# A minibinder against a THUMP domain surface

A phenylalanine stands out from a helix of the target, a THUMP domain-containing protein from Cymbomonas tetramitiformis. It belongs to a largely nonpolar patch bordered by arginines, acidic residues and loops. The starting minibinder, 69 residues long, lay across this surface with two helices and the loop between them.

Target sequence: MASLYLATTDGGFEEILSAEVAQQGGIVKEIRQGKVVFERGTANLSTLRKLKCAHAILAFVRFIENVPKDRAALEILEAALLDKEAWEPALLILQEWRPDLRGRLPTFRVTAHRRCSVRPKHQYSSIEISGFVGSALHETMRWPVRMENFDVEVQAWLLDCTATVAISLIYSCDAKLYTRDSAGR

Starting binder: DKEVKIAKEILEILEKIRTRLSKILDSDGFFGFKKLSKEELEKYDDIYDVLNDLMDKVSRFLKRKEDEE

A model of the two together, with the target as the first chain:
């Protein structure tokens, strides 16, 4: 099973981002609104860090389709992520980008993003999504949850009826890495 | 550069706010939110989404500055 990356961008810029990924030696596998899934191909990590059209680069876990708008969705999301085979390819990428985590269980937090552009509206919150996704990861991989000073941030997007789950590699919401460098003086 | 330093400080503050909000909404960890009513969760969910959007914008600025190097 191939290890896949996810690159994010603004809606409408997916073709430009895909072209940049391909130019750097990546192999584009799938395109969704604001998201490009790709294999590393011949690209190296330093090149992937510098993708200009990408907001974030992540280790891809999965898409979850046909997520309903009612509260049954929460258990559907959890069940889809109680799947060690979904997480393991992403962990290989994570170990390459974060060798400091090798040999131990990383602490993690889930950040969920919810958008509802077509009716009916979601009957559940982003917080509830983060909880069920986090429960699935904790149960599957035994990673401890930590709201502060966590090793890894997991991202979950829900756009209407499609969820995307991925592990941040250089997601720039990691304020502690940036601010610790500044605050050290 | 002053802009990068300020943006990093802003992101740190936003992260502290997000962490506190998450703890209020899920005081028992994974499943504390299951004890809250739908109305209680909805009061803060919009704030949480707006906070995440703002953190994204600041992070995009920081990535653009990193890419310029």
């Amino acid at each position: 099973m191939a290890s896949l990356y996810l690159a994010t961008t603004d809606g409408g810029f997916e073709e430009i981002l895909s072209a940049e990924v391909a130019q750097q030696g990546g192999i584009v596998k799938e395109i969704r609104q604001g998201k490009v899934v790709f294999e590393r191909g011949t690209a190296n990590l330093s090149t992937l860090r510098k993708l200009k059209c990408a907001h974030a680069i992540l280790a891809f876990v999965r898409f979850i389709e046909n997520v309903p708008k009612d509260r049954a969705a929460l258990e559907i999301l959890e069940a889809a992520l109680l799947d060690k085979e979904a997480w393991e390819p992403a962990l290989l990428i994570l170990q390459e980008w974060r060798p400091d985590l090798r040999g131990r269980l990383p602490t993690f937090r889930v950040t969920a993003h919810r958008r509802c552009s077509v009716r009916p509206k979601h009957q559940y919150s982003s917080i509830e999504i983060s909880g069920f996704v986090g429960s699935a990861l904790h149960e599957t991989m035994r990673w401890p949850v930590r709201m502060e000073n966590f090793d890894v941030e997991v991202q979950a997007w829900l756009l209407d009826c499609t969820a995307t789950v991925a592990i941040s590699l250089i997601y720039s919401c990691d304020a502690k890495l940036y601010t610790r460098d500044s605050a050290g003086r | 550069d002053k802009e990068v330093k300020i943006a990093k400080e802003i992101l740190e503050i936003l992260e502290k706010i997000r962490t506190r909000l998450s703890k209020i909404l899920d005081s028992d960890g994974f499943f504390g939110f299951k004890k809250l009513s739908k109305e209680e969760l909805e009061k803060y969910d919009d704030i949480y989404d707006v906070l995440n959007d703002l953190m994204d914008k600041v992070s995009r600025f920081l990535k653009r500055k990193e890419d310029e190097e």

All structures and binding effects described here were computed, and none was measured. Each design was made by substitution in the incumbent, the best binder up to that point, and was compared with it.

## Helix 2 and the connecting loop

The first design carried D53→Q in helix 2, where the aspartate only grazed target R115. Should this substitution be adopted, the prediction ran, the target would be held about as tightly. Q53 found no lasting partner, suggesting that the charge here mattered little. The incumbent stayed.

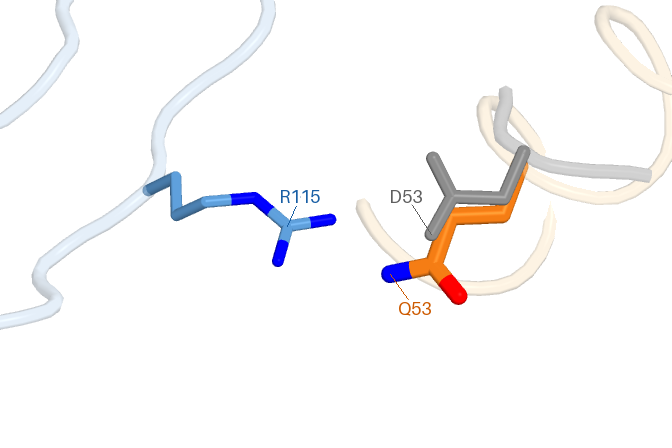
D53→Q beside target R115, with the old side chain in gray, the new one in orange and target residues in blue. These views use one predicted model apiece and draw its polar contacts as dashes; the discussion ignores those that don't recur across predictions.

The next design combined F33→P, K38→L and K63→R. Binder F33 had rested on target E128, G131 and F132, K38 had brushed Q123, and K63 had hydrogen-bonded to the backbone of L51 and A54. With these substitutions the binder was likely on par with the incumbent, which was retained. P33 lost its hold, L38 settled against target Q123 and Y124, and R63 bonded to the backbone of target R49. Gains and losses may have cancelled.

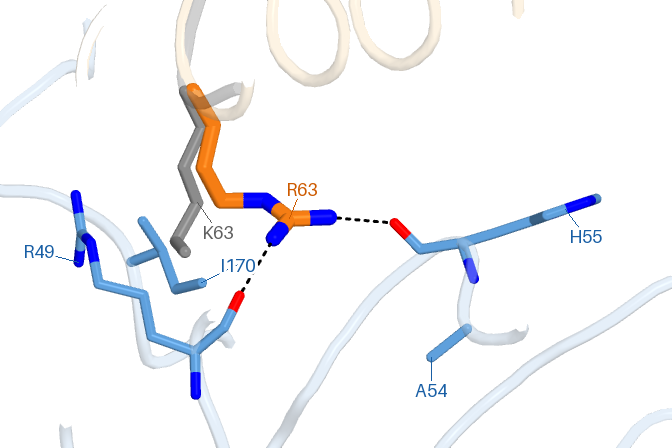
K63→R near target R49, A54, H55 and I170, with the old binder laid onto the new pose.

Y48→V shortened a helix 2 residue that lay against target S126 and I127. The computed call was better, and this design became the incumbent. V48 itself made no steady contact, but binder F30 gained packing on target G131 and binder F31 on F132, while some contacts elsewhere lapsed. Removing the bulky ring perhaps let the loop seat more closely.

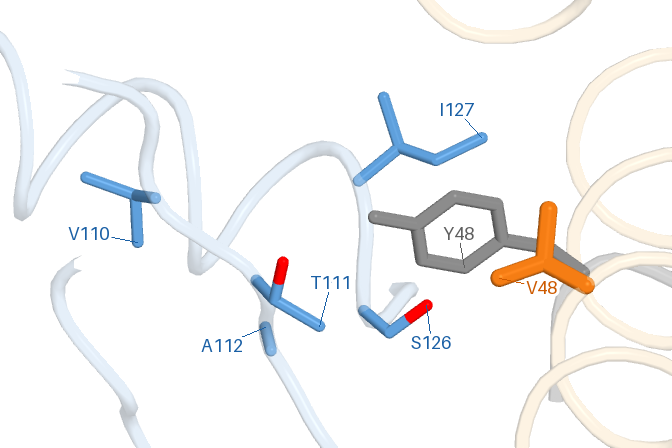
Y48→V with target V110, T111, A112, S126 and I127.

K63→L replaced the lysine that bonded to the backbone of target L51 and A54 and leaned on A54 and H55. The variant was predicted to bind less strongly than the incumbent and was dropped. No reliable pose emerged. Backbone carbonyls accept hydrogen bonds from lysine or arginine side chains, and leucine's inability to donate one was a plausible cause.

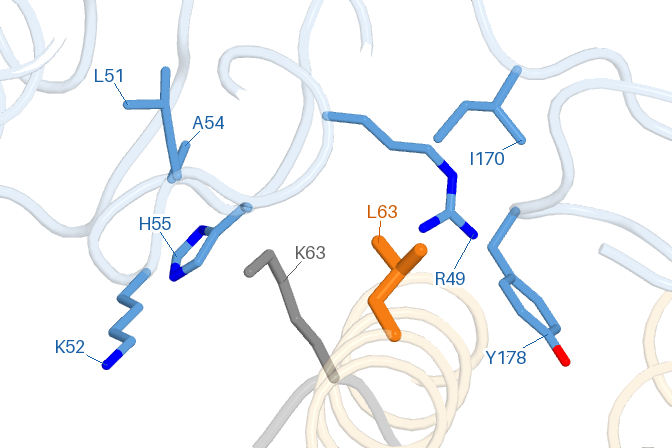
K63→L among target residues including L51, K52, A54 and H55.

R18→V, F30→L and R60→L came together. Binder R18 had paired with target E153, close to the like charge of R109, and R60 had paired with D10 and rested on H55. Binder F30 had nestled among target F108, G131, G134, S135, H138 and V145. Applied to this binder, the set was predicted to be severely detrimental, and it was discarded. The complex could not be modelled with confidence. Salt bridges and a well-surrounded ring had been removed at once, so no single loss could be blamed.

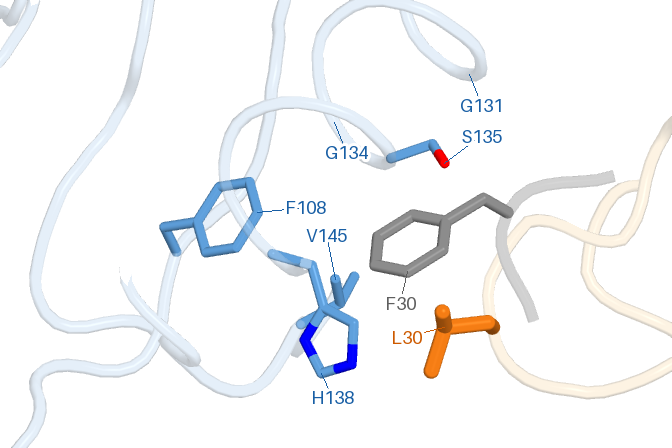
F30→L with target F108, G131, G134, S135, H138 and V145.

Another design joined Y44→F, D45→K and L62→F. Binder Y44 had skimmed target I127, and L62 had lain on Y178. Binder D45 had formed a salt bridge with target R114, hydrogen-bonded to S126 and touched S125. All told, the variant was expected to bind far more weakly, and the incumbent stood. Its placement on the target was uncertain. A lysine facing R114 would turn attraction into repulsion, a reasonable suspect, though the other substitutions could have contributed.

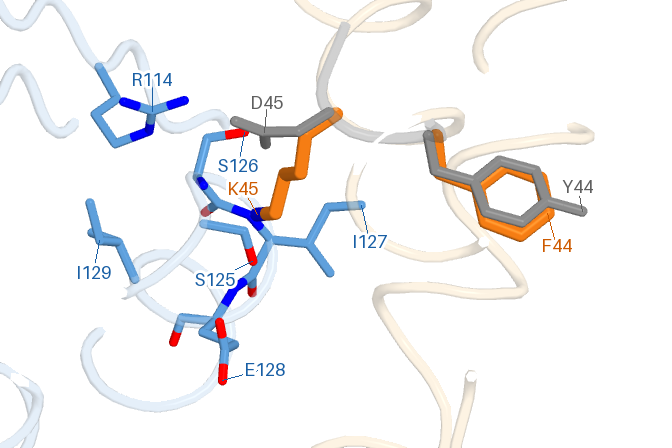
D45→K and Y44→F near target R114, S125, S126 and I127, with the variant laid onto the earlier design's pose.

## The outer ends of the helices

D67→N altered the tip of helix 2, where the aspartate was only in glancing contact with target K52. On its adoption, the target was predicted to be held more tightly, and the design became the incumbent. N67 packed against K52 and hydrogen-bonded to its backbone. An amide can donate to a carbonyl where a carboxylate cannot, which probably counted for more than an opposite charge near the lysine.

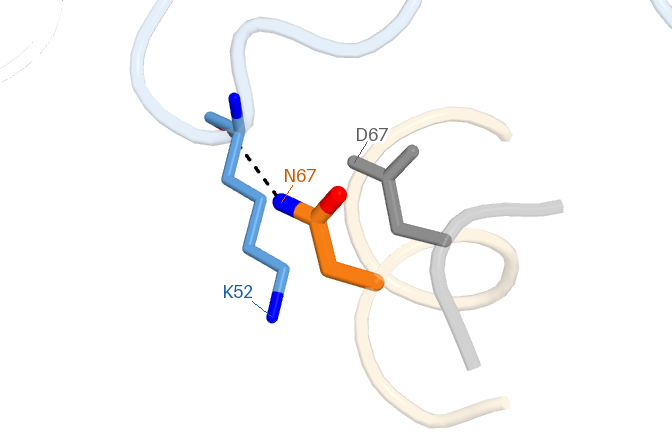
D67→N beside target K52.

K63→N revisited the lysine, which now bonded to the backbone of target L51 and lay against K52. Asparagine here made a likely much poorer binder than the incumbent and was not kept. N63 did little more than brush target H55. Together with the leucine and arginine designs, this suggested that polarity was insufficient, and that the position needed a long, positively charged donor.

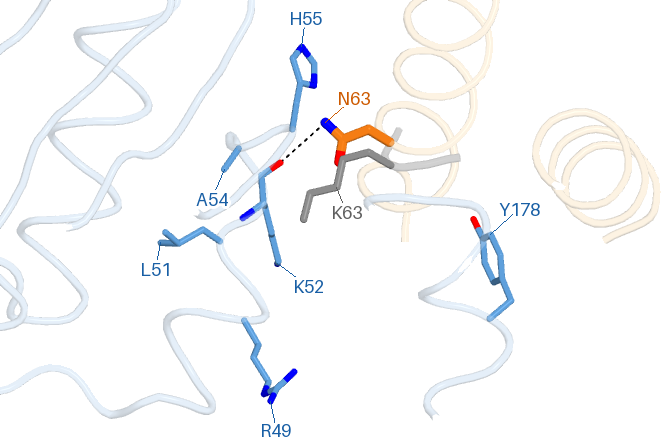
K63→N among target residues including L51, K52, A54 and H55.

E12→K reversed a charge on helix 1 at a residue with no regular target partner. The predicted call was no real difference, leaving the incumbent in place. K12 found no partner either, as expected of a position outside the working interface.

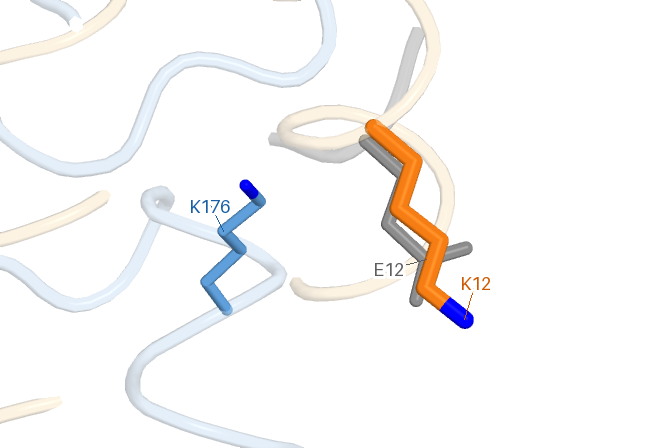
E12→K with target K176.

## The loop and its flanks

D26→F, F33→W and E66→A were made together. Binder D26 had touched target M147, F33 had lain on I127, E128 and F132, and E66 had grazed Y178. This variant was modelled as binding far more strongly than the incumbent and replaced it. F26 spread across target I127, S130 and M147, W33 kept the partners of the smaller ring, and A66 made no lasting contact. Exchanging a carboxylate for a ring between isoleucine and methionine plausibly buried more nonpolar surface, but this design alone could not apportion the credit.

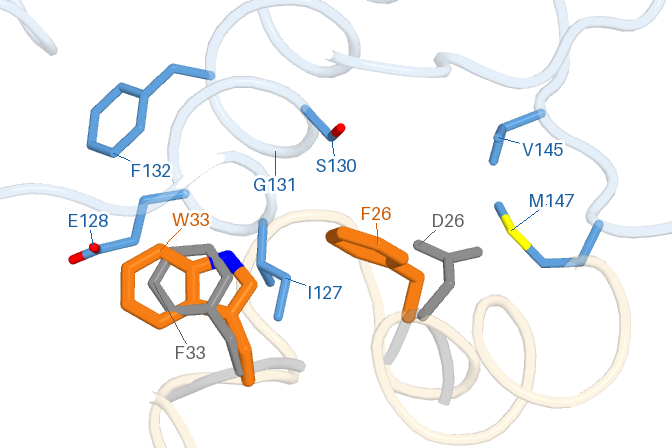
F33→W and D26→F with target residues including I127, E128, S130, F132 and M147.

The following design combined F30→V with the reversions W33→F and N67→D. Binder F30 had occupied its hollow by target F108, H138 and V145, W33 had covered I127, E128 and F132, and N67 had bonded to the K52 backbone. The combination was predicted to be highly detrimental to binding and was set aside. V30 lost steady contact, F33 retained only target E128, and D67 scarcely reached K52. Valine seemed too short for the hollow, although the reversions confounded that reading.

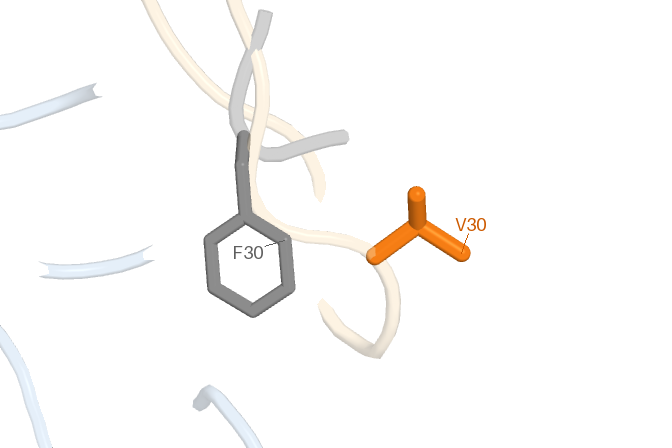
F30→V, with the old binder laid onto the new pose and no target residue close enough to be drawn.

R18→H was then paired with the same reversions, W33→F and N67→D. Binder R18 had hydrogen-bonded to target T111 near R109, while W33 and N67 held the contacts just described. Overall, the variant was computed to bind far more weakly, and it was rejected. H18 bonded to and packed on target R109, F33 covered the patch around F132, and D67 touched K52 without the backbone bond. Binder K63 also lost its packing on K52. Since F30 was intact this time, the shared reversions may have contributed to both declines.

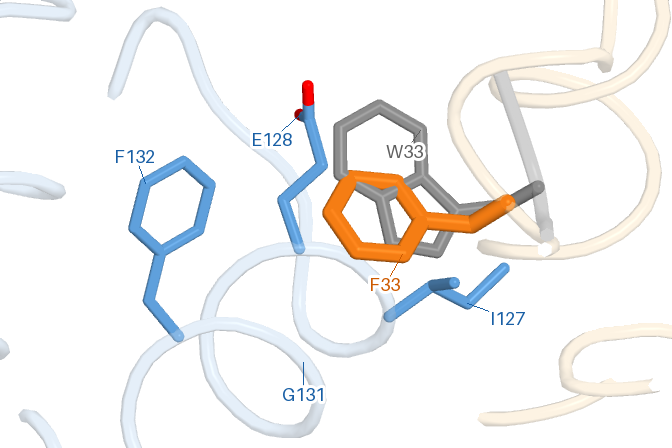
W33→F with target I127, E128, G131 and F132.

K34→L changed a loop residue that had no persistent target contact in the incumbent. Were it adopted, the target would be held about equally tightly, according to the prediction, so the incumbent remained. L34 was also unengaged, although binder R18 regained its salt bridge with target E153. A nonpolar side chain apparently offered nothing without a surface to cover.

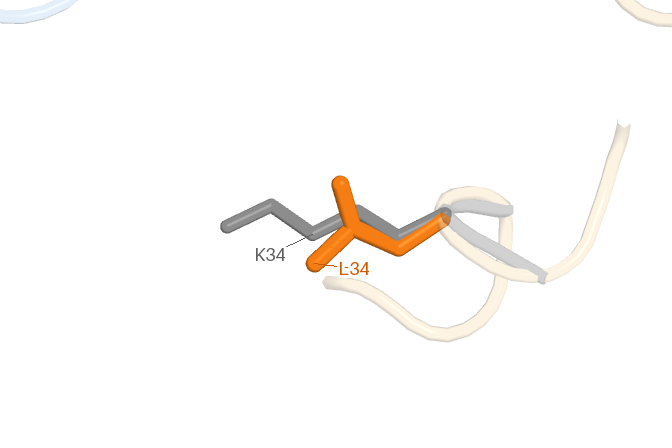
K34→L, with no target residue close enough to be drawn.

F26→Q replaced the ring that lay on target I127, S130 and M147. The result was likely a far poorer binder than the incumbent, and F26 was kept. Q26 hydrogen-bonded to S130 and still touched M147, but no longer covered I127. This single substitution supported the importance of the ring: a new hydrogen bond seemed a poor exchange for nonpolar packing.

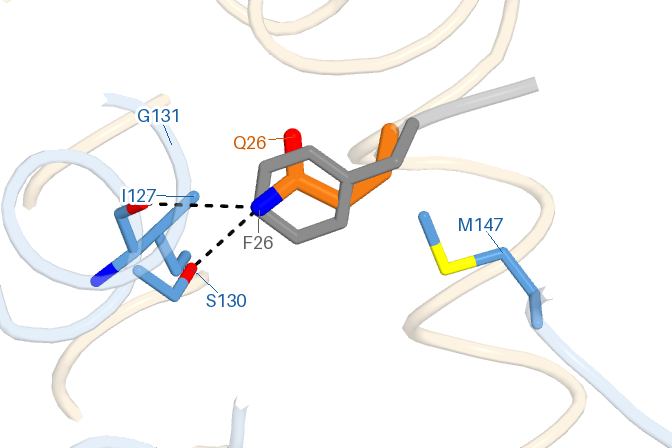
F26→Q with target I127, S130, G131 and M147.

## Polar edges and the F132 face

S59→Q lengthened a helix 2 residue that just reached target Y178. The computed call was about the same, and the incumbent was unchanged. Q59 brushed target S172 instead, apparently trading one marginal contact for another.

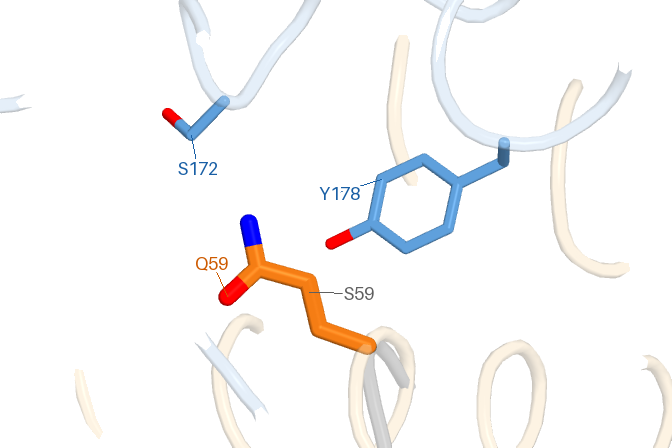
S59→Q with target S172 and Y178.

F31→L altered the loop residue resting on target F132 and S135. The variant was expected to bind less strongly than the incumbent and was not carried forward. L31 made no steady contact, and binder K23 lost its packing on target M147. Leucine is nonpolar too, but probably lacked the reach and flat face with which a ring meets F132.

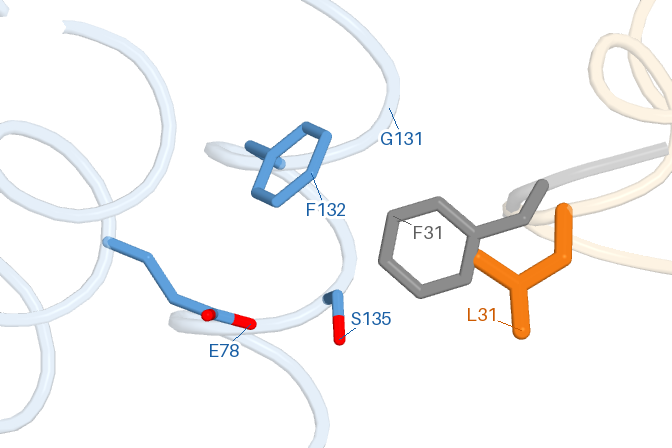
F31→L with target E78, G131, F132 and S135.

T19→V removed the hydroxyl from a helix 1 residue that hydrogen-bonded to target R109 and touched E148. Applied to this binder, it was predicted to be roughly neutral, and the threonine stayed. V19, similar in shape, kept the E148 contact but lost the bond. That bond may have been worth little, or been offset by new ones, including one from binder D56 to target Y171.

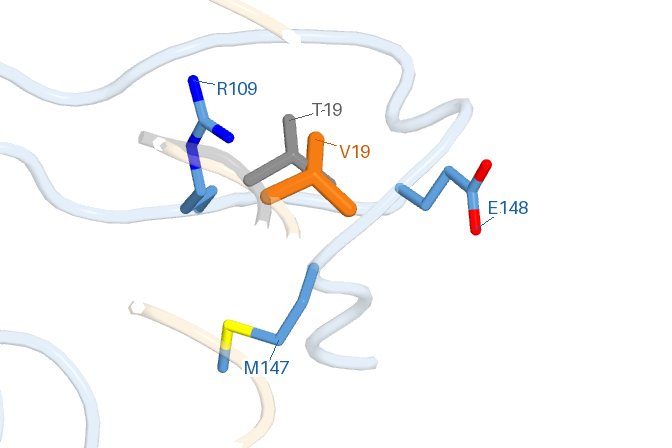
T19→V with target R109, M147 and E148.

E15→K, F31→L and W33→F were introduced together. Binder E15 had formed a salt bridge with target R109 while lying near the like-charged E153. Binder F31 had rested on target F132 and S135, and W33 on I127, E128 and F132. Taken together, the variant was predicted to bind far more weakly, and the incumbent held. K15 lost the salt bridge and only skimmed target Y171 and C173, whereas L31 and F33 both stayed on the F132 patch. Charge reversal and smaller loop side chains could each have played a part.

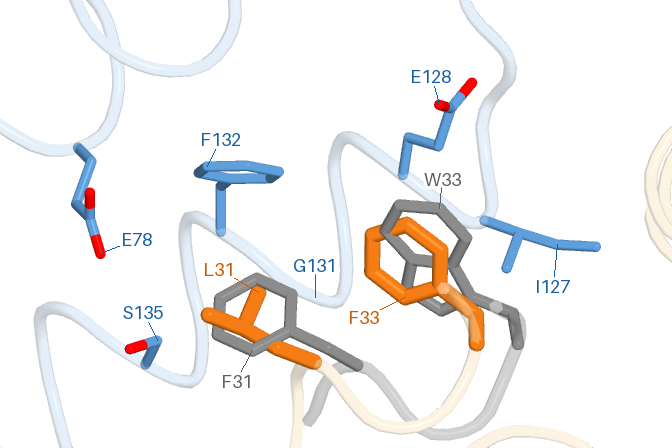
W33→F and F31→L with target residues including I127, E128, G131, F132 and S135.

## The assembled interface

The best design carried Y48→V, D67→N, D26→F, F33→W and E66→A. It was predicted to bind far better than the starting binder, and its interface was modelled with confidence.

Final binder: DKEVKIAKEILEILEKIRTRLSKILFSDGFFGWKKLSKEELEKYDDIVDVLNDLMDKVSRFLKRKANEE

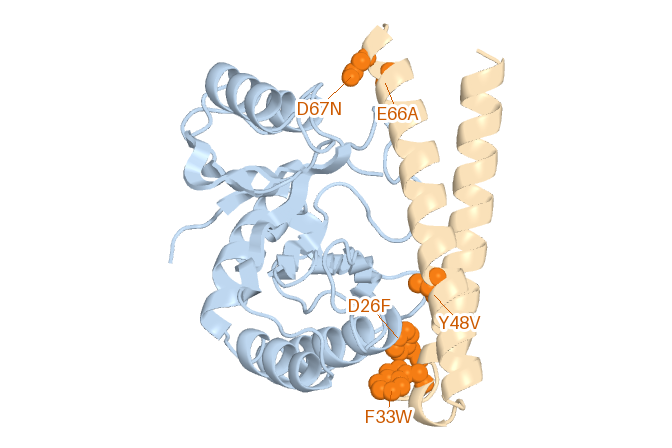
The whole final complex, with the target in pale blue, the binder in pale orange and the side chains that differ from the start as orange spheres.

The predictions favored aromatic side chains over the target's nonpolar patch, with binder F26 across I127 and M147 and binder F31 against F132. Binder F30 in the hollow by F108 and V145, and W33 over I127 and F132, also appeared worth keeping, though neither was tested alone. Position 48, beside target I127, did better with a compact valine than with tyrosine.

At the end of helix 2, the predictions favored hydrogen-bond donors directed at the target backbone from L51 to A54: a long basic residue at 63 and asparagine at 67. The best design also kept binder E15 opposite target R109, D45 and D49 opposite R114, and R60 opposite D10. Evidence on these charge pairs came only from combined substitutions, and D49 was never varied.

Binder positions 12, 19, 34, 53 and 59 tolerated the substitutions tried. The predictions argued against glutamine at 26, leucine at 31, short or nonpolar residues at 63 and aspartate at 67, and, less certainly, against shrinking F30 or W33 or placing positive charges opposite the target's arginines.